The target is the transcription regulator PadR N-terminal domain-containing protein from Bacillales.

Target sequence: MTRLMVLGMLRTKPMSGYELQQLLQVSEVDKWAGILPGSIYHALKKMDKEGLIKVANVESTGHRTKAIYEITEEGEREYEKLLIESFREPSVKLPVLLYTGLSMLNMPHNQADPKKIIKAIEDQIEELQAALADIRAGQEIKAQYIEVNELTNLTFQNMIDQYQLQIDFLERIKNTLIIRE

Starting minibinder sequence: GNAEDTKAFLNLPGSEKAVRVFARIRKDFPGLTEREINAALLEAILSTEPGDSKEEIYRKFAEIIRAQ

The two are predicted to dock like this:
Amino acid sequence: MTRLMVLGMLRTKPMSGYELQQLLQVSEVDKWAGILPGSIYHALKKMDKEGLIKVANVESTGHRTKAIYEITEEGEREYEKLLIESFREPSVKLPVLLYTGLSMLNMPHNQADPKKIIKAIEDQIEELQAALADIRAGQEIKAQYIEVNELTNLTFQNMIDQYQLQIDFLERIKNTLIIRE
Amino acid sequence: GNAEDTKAFLNLPGSEKAVRVFARIRKDFPGLTEREINAALLEAILSTEPGDSKEEIYRKFAEIIRAQ
Repeated sequence: MTRLMVLGMLRTKPMSGYELQQLLQVSEVDKWAGILPGSIYHALKKMDKEGLIKVANVESTGHRTKAIYEITEEGEREYEKLLIESFREPSVKLPVLLYTGLSMLNMPHNQADPKKIIKAIEDQIEELQAALADIRAGQEIKAQYIEVNELTNLTFQNMIDQYQLQIDFLERIKNTLIIRE
Repeated sequence: GNAEDTKAFLNLPGSEKAVRVFARIRKDFPGLTEREINAALLEAILSTEPGDSKEEIYRKFAEIIRAQ
């Protein structure tokens, strides 16, 4: 994921590691791509060693020297490969911790206090509702101020649907546990 | 160019901070076109440090416009 992102950004223009980190920070890639902006330096070092990027220029600024990276021809081929793989590889993430908890709770000797479980479910719902509200607010701001392309709209809708699906599932679990009491 | 690059950047799922700065700029600089704003906004973003606020991005944008 980090390699695809860095190569894609460098196709836009040559940039330093510092500039890439700043662009990723402002893009909040930790929230939607699972990429920590500070982690790109290791990826840059590896991709440079692999010949996917190269130092196009070196700039001296104040007390620091910074390398300006550009994508290579091999990097362009790797970008295309990684882009296609991002659509080929299954990437569904299931809430397996929740499934495990449910499975264990159904076993005859693994009972737990239903009030504590219901409270834990309510805590998760509250956190998910807050995260969902943030996503909706971001979508609303974009729609108000910029022309949002169709693939980005599909991405927002899928993120919203996934959070809502989890919330609905948790509500059903909670109601089932309440009825059993 | 920079205007097209900024437009693509603002379309990333998480670029809400940058969109909010864009929105404030449109309000505070009503004489600038979207193309003019986008041409300078990417430069402003790249001129800030990791962790800098929306306010710092806005300040950098204002400095760039003033220099023109």

All structures and changes in binding described here are computed predictions, not measurements.

The first variant, Ile45→Asn, gives a large predicted loss of binding. In the starting design, Ile45 on the binder's third helix rests against target Val26, whereas with asparagine the model cannot place the binder reliably. A polar amide is probably a poor partner for the hydrocarbon side chain of valine. The starting design remains the current lead.

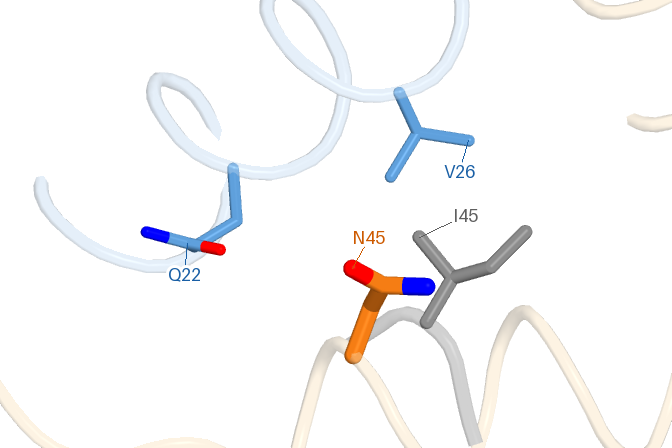
Ile45→Asn beside target Gln22 and Val26, with the old side chain in gray, the new one in orange and target residues in blue. Here and below, any dashes link polar atoms that lie close in one sampled model; the text follows the consensus of the predictions, so the two can differ.

With Ile57→Phe, in the fourth helix, the binder is predicted to bind much more weakly. Ile57 only grazes target Val26, and the variant has no dependable pose. So slight a contact hardly explains the loss, though the larger ring may disturb the binder's own packing.

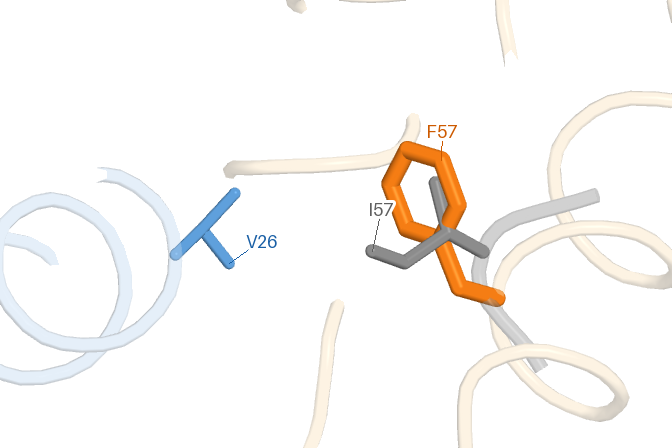
Ile57→Phe near target Val26, with the variant laid onto the earlier design's pose.

Gly14→Met makes the design far less likely to bind, by the model. Gly14 lies in the loop after the binder's first helix, just within reach of target Ser27, Glu28 and Trp32. With methionine, the arrangement of the complex becomes uncertain. The loop may have no room for a side chain here, or may need a backbone shape that glycine adopts most easily.

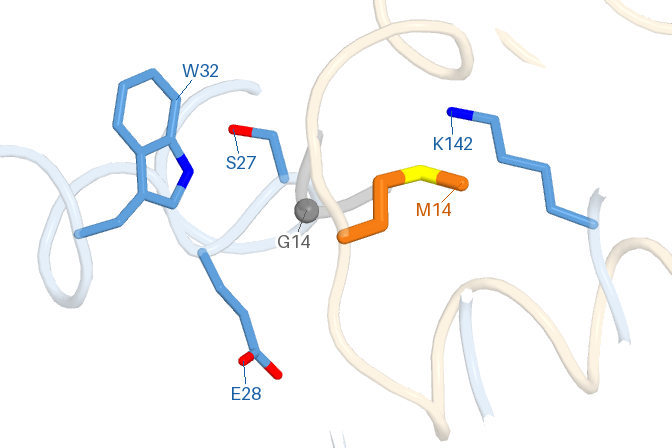
Gly14→Met with target Ser27, Glu28, Trp32 and Lys142.

Predicted binding is reduced by Arg20→Tyr, in the second helix. Arg20 lies against target Ile141, but the variant is not placed well enough to say what tyrosine touches. Arginine's flexible chain may settle against isoleucine in a way that a rigid ring cannot.

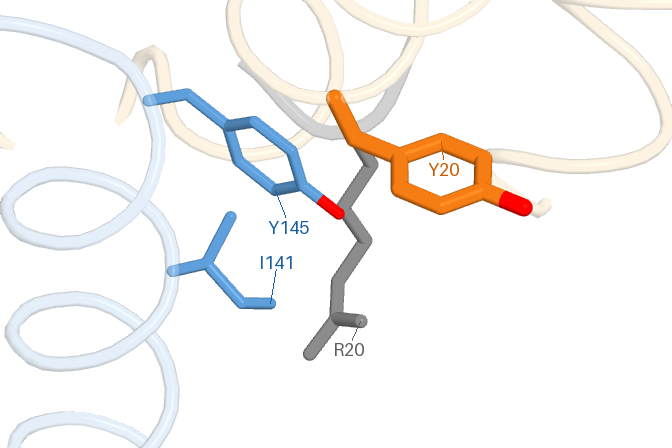
Arg20→Tyr near target Ile141 and Tyr145.

The Ile45→Met variant is expected to be a weaker binder than the current lead. Methionine keeps the residue facing target Val26 hydrophobic, yet no trustworthy complex emerges. The loss is smaller than with asparagine, which suggests that nonpolar character helps and that isoleucine's compact, branched shape matters too.

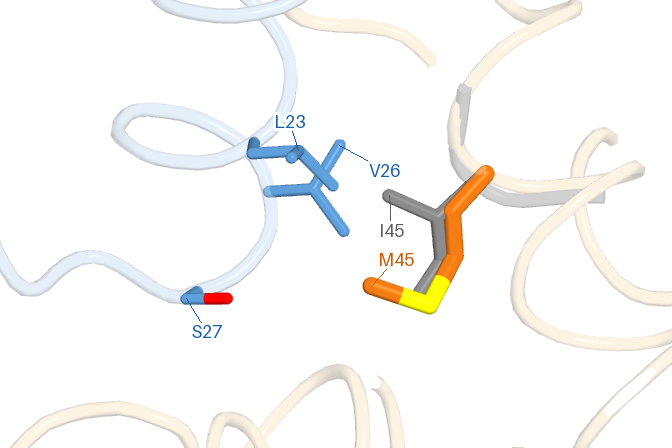
Ile45→Met with target Leu23, Val26 and Ser27.

Glu16→Asp, in the second helix, leaves predicted binding essentially unchanged. Glu16 touches target Gly138 and sits near the like charge of target Glu28. The shorter aspartate loses the glycine contact but stays close to Glu28, so any repulsion presumably persists. Elsewhere, binder Val19 picks up target Tyr145. The replacement is not kept.

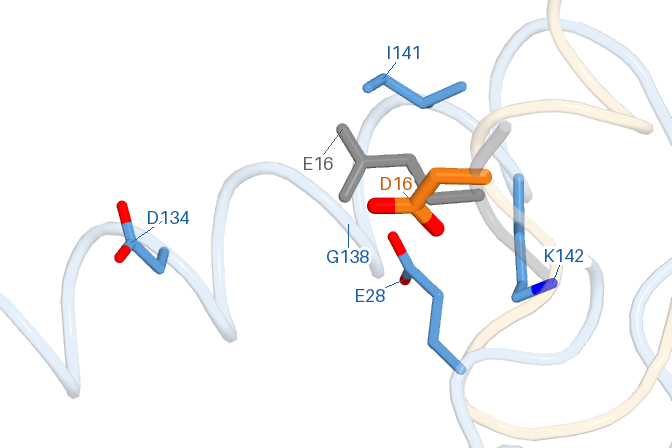
Glu16→Asp among target Glu28, Asp134, Gly138, Ile141 and Lys142.

A large predicted loss follows Gly14→Asp. Glycine's light touch on target Ser27, Glu28 and Trp32 gives way to an unresolved binding mode. An acid near Glu28 could be unfavorable, but uncharged methionine also fares badly, so losing glycine is the likelier common cause.

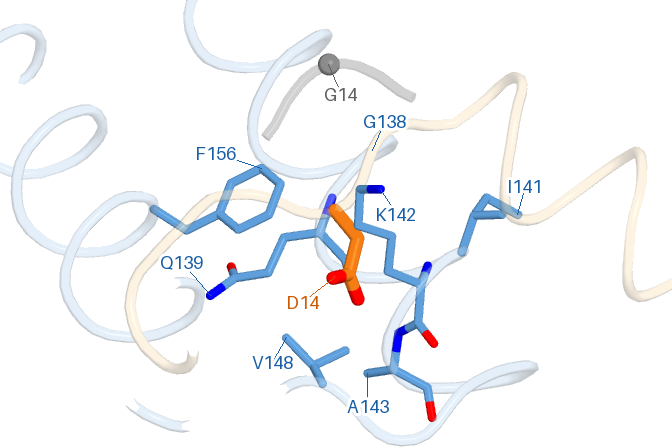
Gly14→Asp laid onto the earlier design's pose, with target residues including Gly138, Ile141, Lys142 and Phe156.

Ala23→Ser, in the second helix, sharply reduces predicted binding. Alanine's methyl group sits against target Tyr145, and with serine the model finds no convincing placement. The added hydroxyl may be costly to bury against the ring, and serine also tends to favor helices less than alanine does.

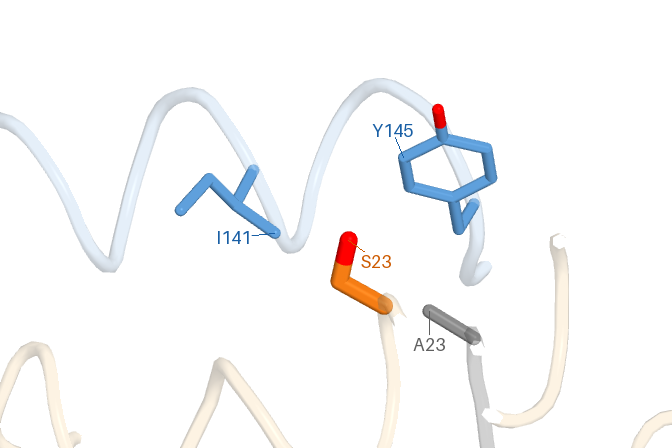
Ala23→Ser next to target Ile141 and Tyr145.

With Phe9→Ile, in the first helix, the binder is predicted to bind more tightly. Phenylalanine touches target Leu23, Val26 and Ser27, while isoleucine keeps only Leu23. However, the backbones of binder Ser15 and Glu16 now form hydrogen bonds with target Glu28, and Glu16 shifts its packing from target Gly138 to Ile141. The smaller side chain may let the neighboring loop settle more closely on the target. This variant becomes the current lead.

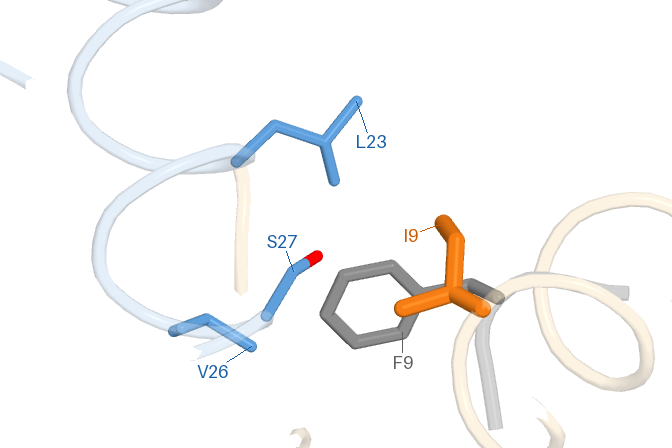
Phe9→Ile with target Leu23, Val26 and Ser27.

Leu12→Phe, in the loop after the first helix, brings a predicted gain. Leucine contacts target Trp32 and makes a backbone hydrogen bond to target Lys142. Phenylalanine retains both and also reaches target Met9 and Ser27, so its broad ring seems to fill this largely nonpolar site better. Binder Asn11 adds a hydrogen bond to target Thr152 and binder Leu46 meets target Met15, while binder Val19 leaves target Lys142. The replacement joins Ile9 in the current lead.

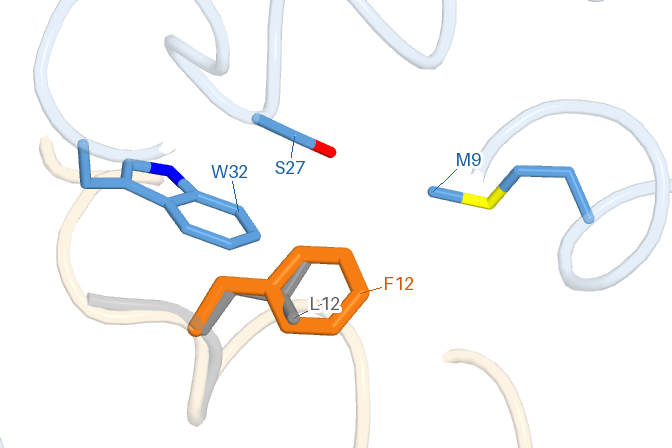
Leu12→Phe beside target Met9, Ser27 and Trp32.

Predicted binding is greatly improved by Asp5→Phe, in the first helix. Aspartate touches only target Thr12, whereas phenylalanine spreads across target Met9, Thr12, Lys13, Met15 and Leu23. Covering this methionine and leucine patch with a nonpolar ring in place of a charge probably accounts for much of the gain. Target Lys13 also acquires a hydrogen bond from binder Asn2 and a contact with binder Leu42, and binder Ile9 reaches target Met9. The current lead now carries Phe5, Ile9 and Phe12.

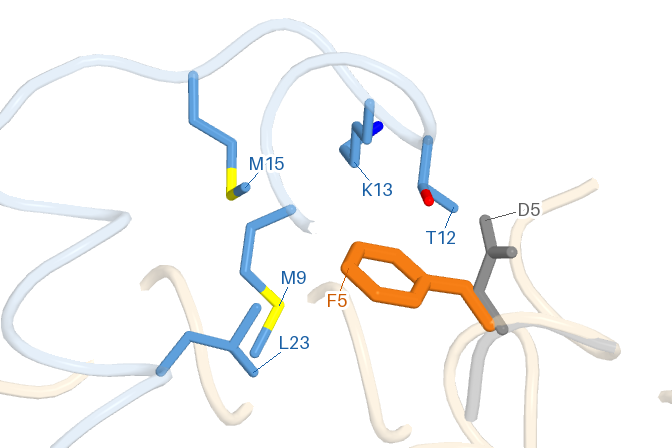
Asp5→Phe among target Met9, Thr12, Lys13, Met15 and Leu23.

Glu49→Val, in the loop after the third helix, makes no appreciable difference to predicted binding. Both side chains lean on target Tyr18, which suggests that this contact does not depend on a negative charge. The current lead keeps Glu49.

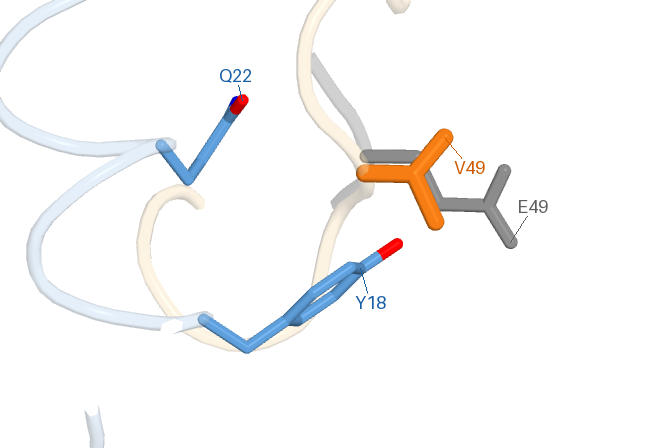
Glu49→Val near target Tyr18 and Gln22.

The Ile45→Gln variant is expected to be a much weaker binder. Isoleucine still covers target Val26 in the current lead, and glutamine leaves the binder's position in doubt. Together with asparagine and methionine, this points to a preference for a branched hydrocarbon, with polar amides the least suitable of those tried.

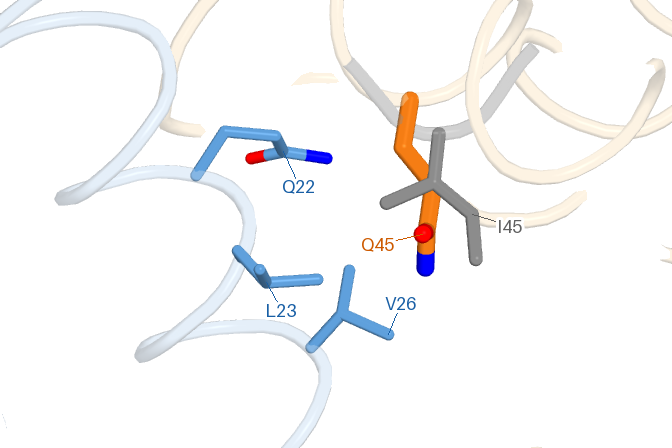
Ile45→Gln laid onto the earlier design's pose, with target Gln22, Leu23 and Val26.

Asn11→Tyr, at the end of the first helix, causes a large predicted loss. Asn11 forms hydrogen bonds with the backbone of target Glu147 and Asn149 and with the side chains of target Asn149 and Thr152. The tyrosine variant yields no reliable structure of the complex. Its bulky ring probably cannot fit where the small amide both donates and accepts hydrogen bonds.

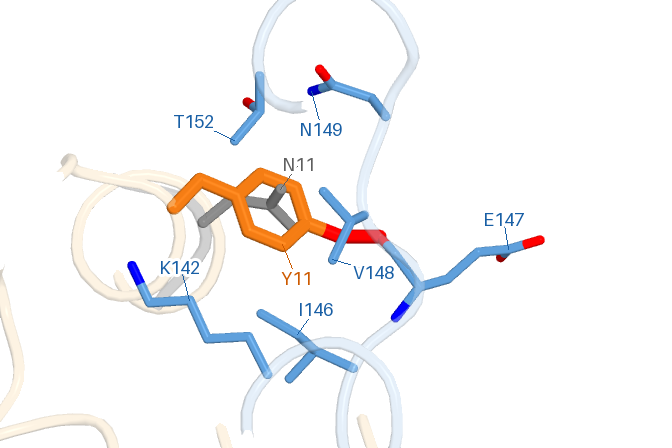
Asn11→Tyr with target Lys142, Ile146, Glu147, Val148, Asn149 and Thr152.

By the model, Gly14→Arg leaves the design far less likely to bind. In the current lead, the backbone of Gly14 forms a hydrogen bond with target Lys142, while arginine's contacts cannot be assigned with confidence. Nonpolar, acidic and basic replacements all cost heavily here, implying a constraint of space or backbone shape more than of charge.

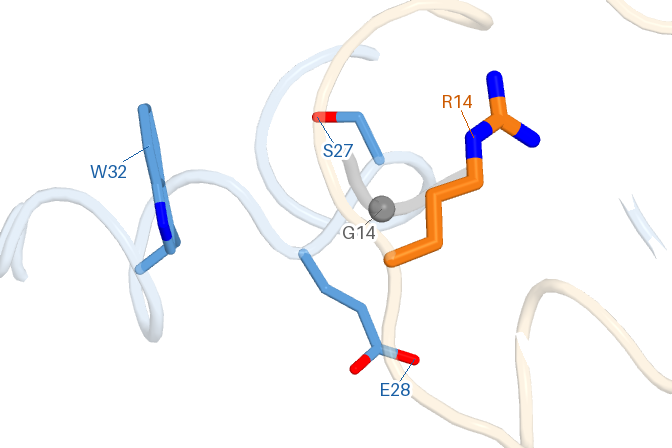
Gly14→Arg near target Ser27, Glu28 and Trp32.

With Asn11→Asp, predicted binding stays about level. Aspartate keeps hydrogen bonds to the backbone of target Asn149 and to target Thr152, and rests against both residues. Bonds to the Glu147 backbone and the Asn149 side chain are among those lost. Binder Leu10 and Val19 also part from target Ile146, and binder Leu46 from target Met15. A small polar group of similar shape apparently preserves enough of the network. The current lead retains Asn11.

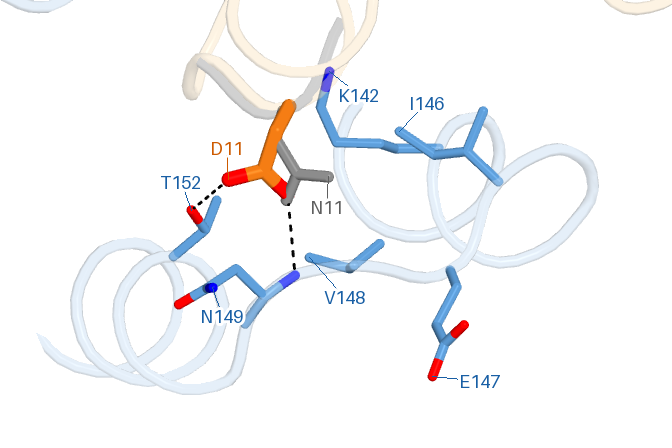
Asn11→Asp with target Lys142, Ile146, Glu147, Val148, Asn149 and Thr152.

The Ser15→Val variant is predicted to bind more weakly. Ser15, in the loop before the second helix, uses its backbone to bond with target Glu28 and the backbone of target Ser27. Valine instead presses against Ser27 and makes a backbone hydrogen bond to target Lys142, while binder Gly14 loses its own bond to that lysine. Binder Ile9 and Leu46 lose target Met9 and Met15, respectively. The branched side chain may rearrange the loop at a cost that new contacts, from binder Lys17 to target Glu28 and binder Val19 to target Lys142, do not repay.

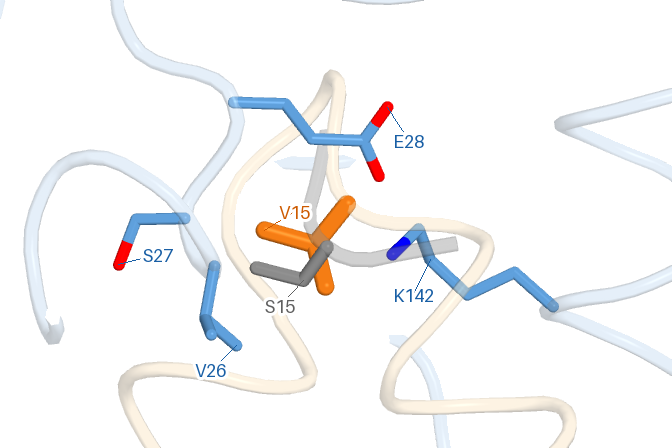
Ser15→Val beside target Val26, Ser27, Glu28 and Lys142.

Leu46→Val, in the third helix, gives neither a clear predicted gain nor a loss. Leucine contacts target Lys13, Met15 and Glu19, while valine contacts Glu19 and Leu23. Binder Leu42 also reaches target Leu23, and the backbone of binder Thr48 bonds to target Tyr18 and Gln22. In exchange, binder Ile9, Phe12 and Glu49 lose target Leu23, Met9 and Tyr18, respectively. These shifts appear to cancel out, and Leu46 stays.

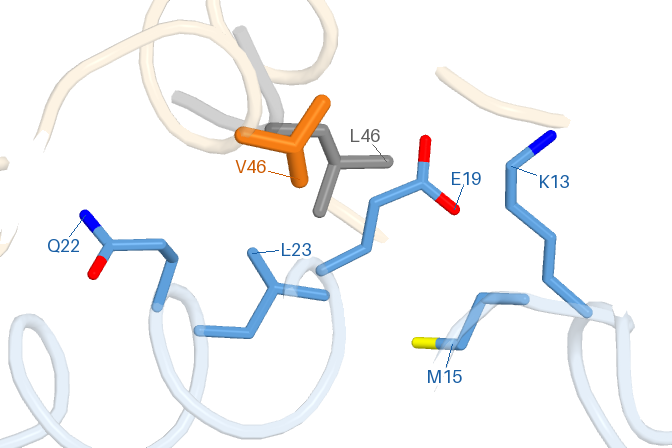
Leu46→Val among target Lys13, Met15, Glu19, Gln22 and Leu23.

The best design overall combines Asp5→Phe, Phe9→Ile and Leu12→Phe. It is predicted to bind much more tightly than the starting design, and its interface is modelled with confidence.

Final sequence: GNAEFTKAILNFPGSEKAVRVFARIRKDFPGLTEREINAALLEAILSTEPGDSKEEIYRKFAEIIRAQ

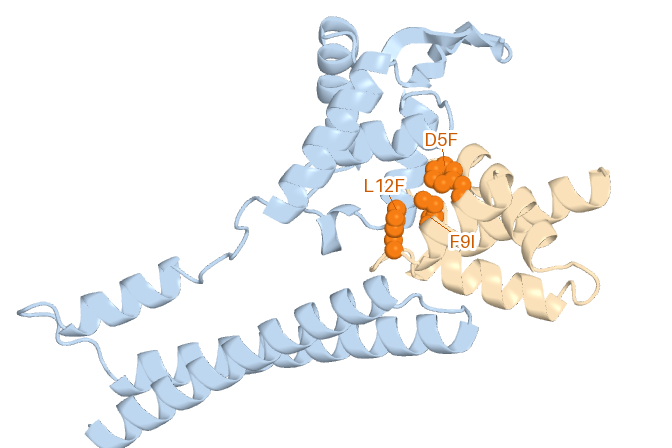
The whole final complex, with the target in pale blue, the binder in pale orange and the side chains that differ from the start as orange spheres.

Against this target, the predictions favor a binder that covers the nonpolar surface around target Met9, Met15, Leu23 and Trp32. Phenylalanine suits binder positions 5 and 12, with the largest predicted gain at position 5. Extra bulk does not help everywhere, since isoleucine is preferred to phenylalanine at position 9. Other hydrophobic contacts also appear sensitive to shape: the model favors binder Ile45 against target Val26, binder Ala23 against target Tyr145, and the flexible binder Arg20 against target Ile141.

The favored polar contacts center on the end of the binder's first helix and the loop that follows. Position 11 calls for a small hydrogen-bonding side chain, asparagine or aspartate, facing target Asn149 and Thr152. Binder Gly14 and Ser15 are best retained, probably because they let the loop's backbone bond to target Ser27, Glu28 and Lys142. There is more latitude at binder position 16, which accepts aspartate, and at positions 46 and 49, which accept valine.

The predictions argue against adding a side chain at binder position 14, polar replacements at 23 or 45, methionine at 45, valine at 15, and the aromatic rings tried at 11, 20 and 57.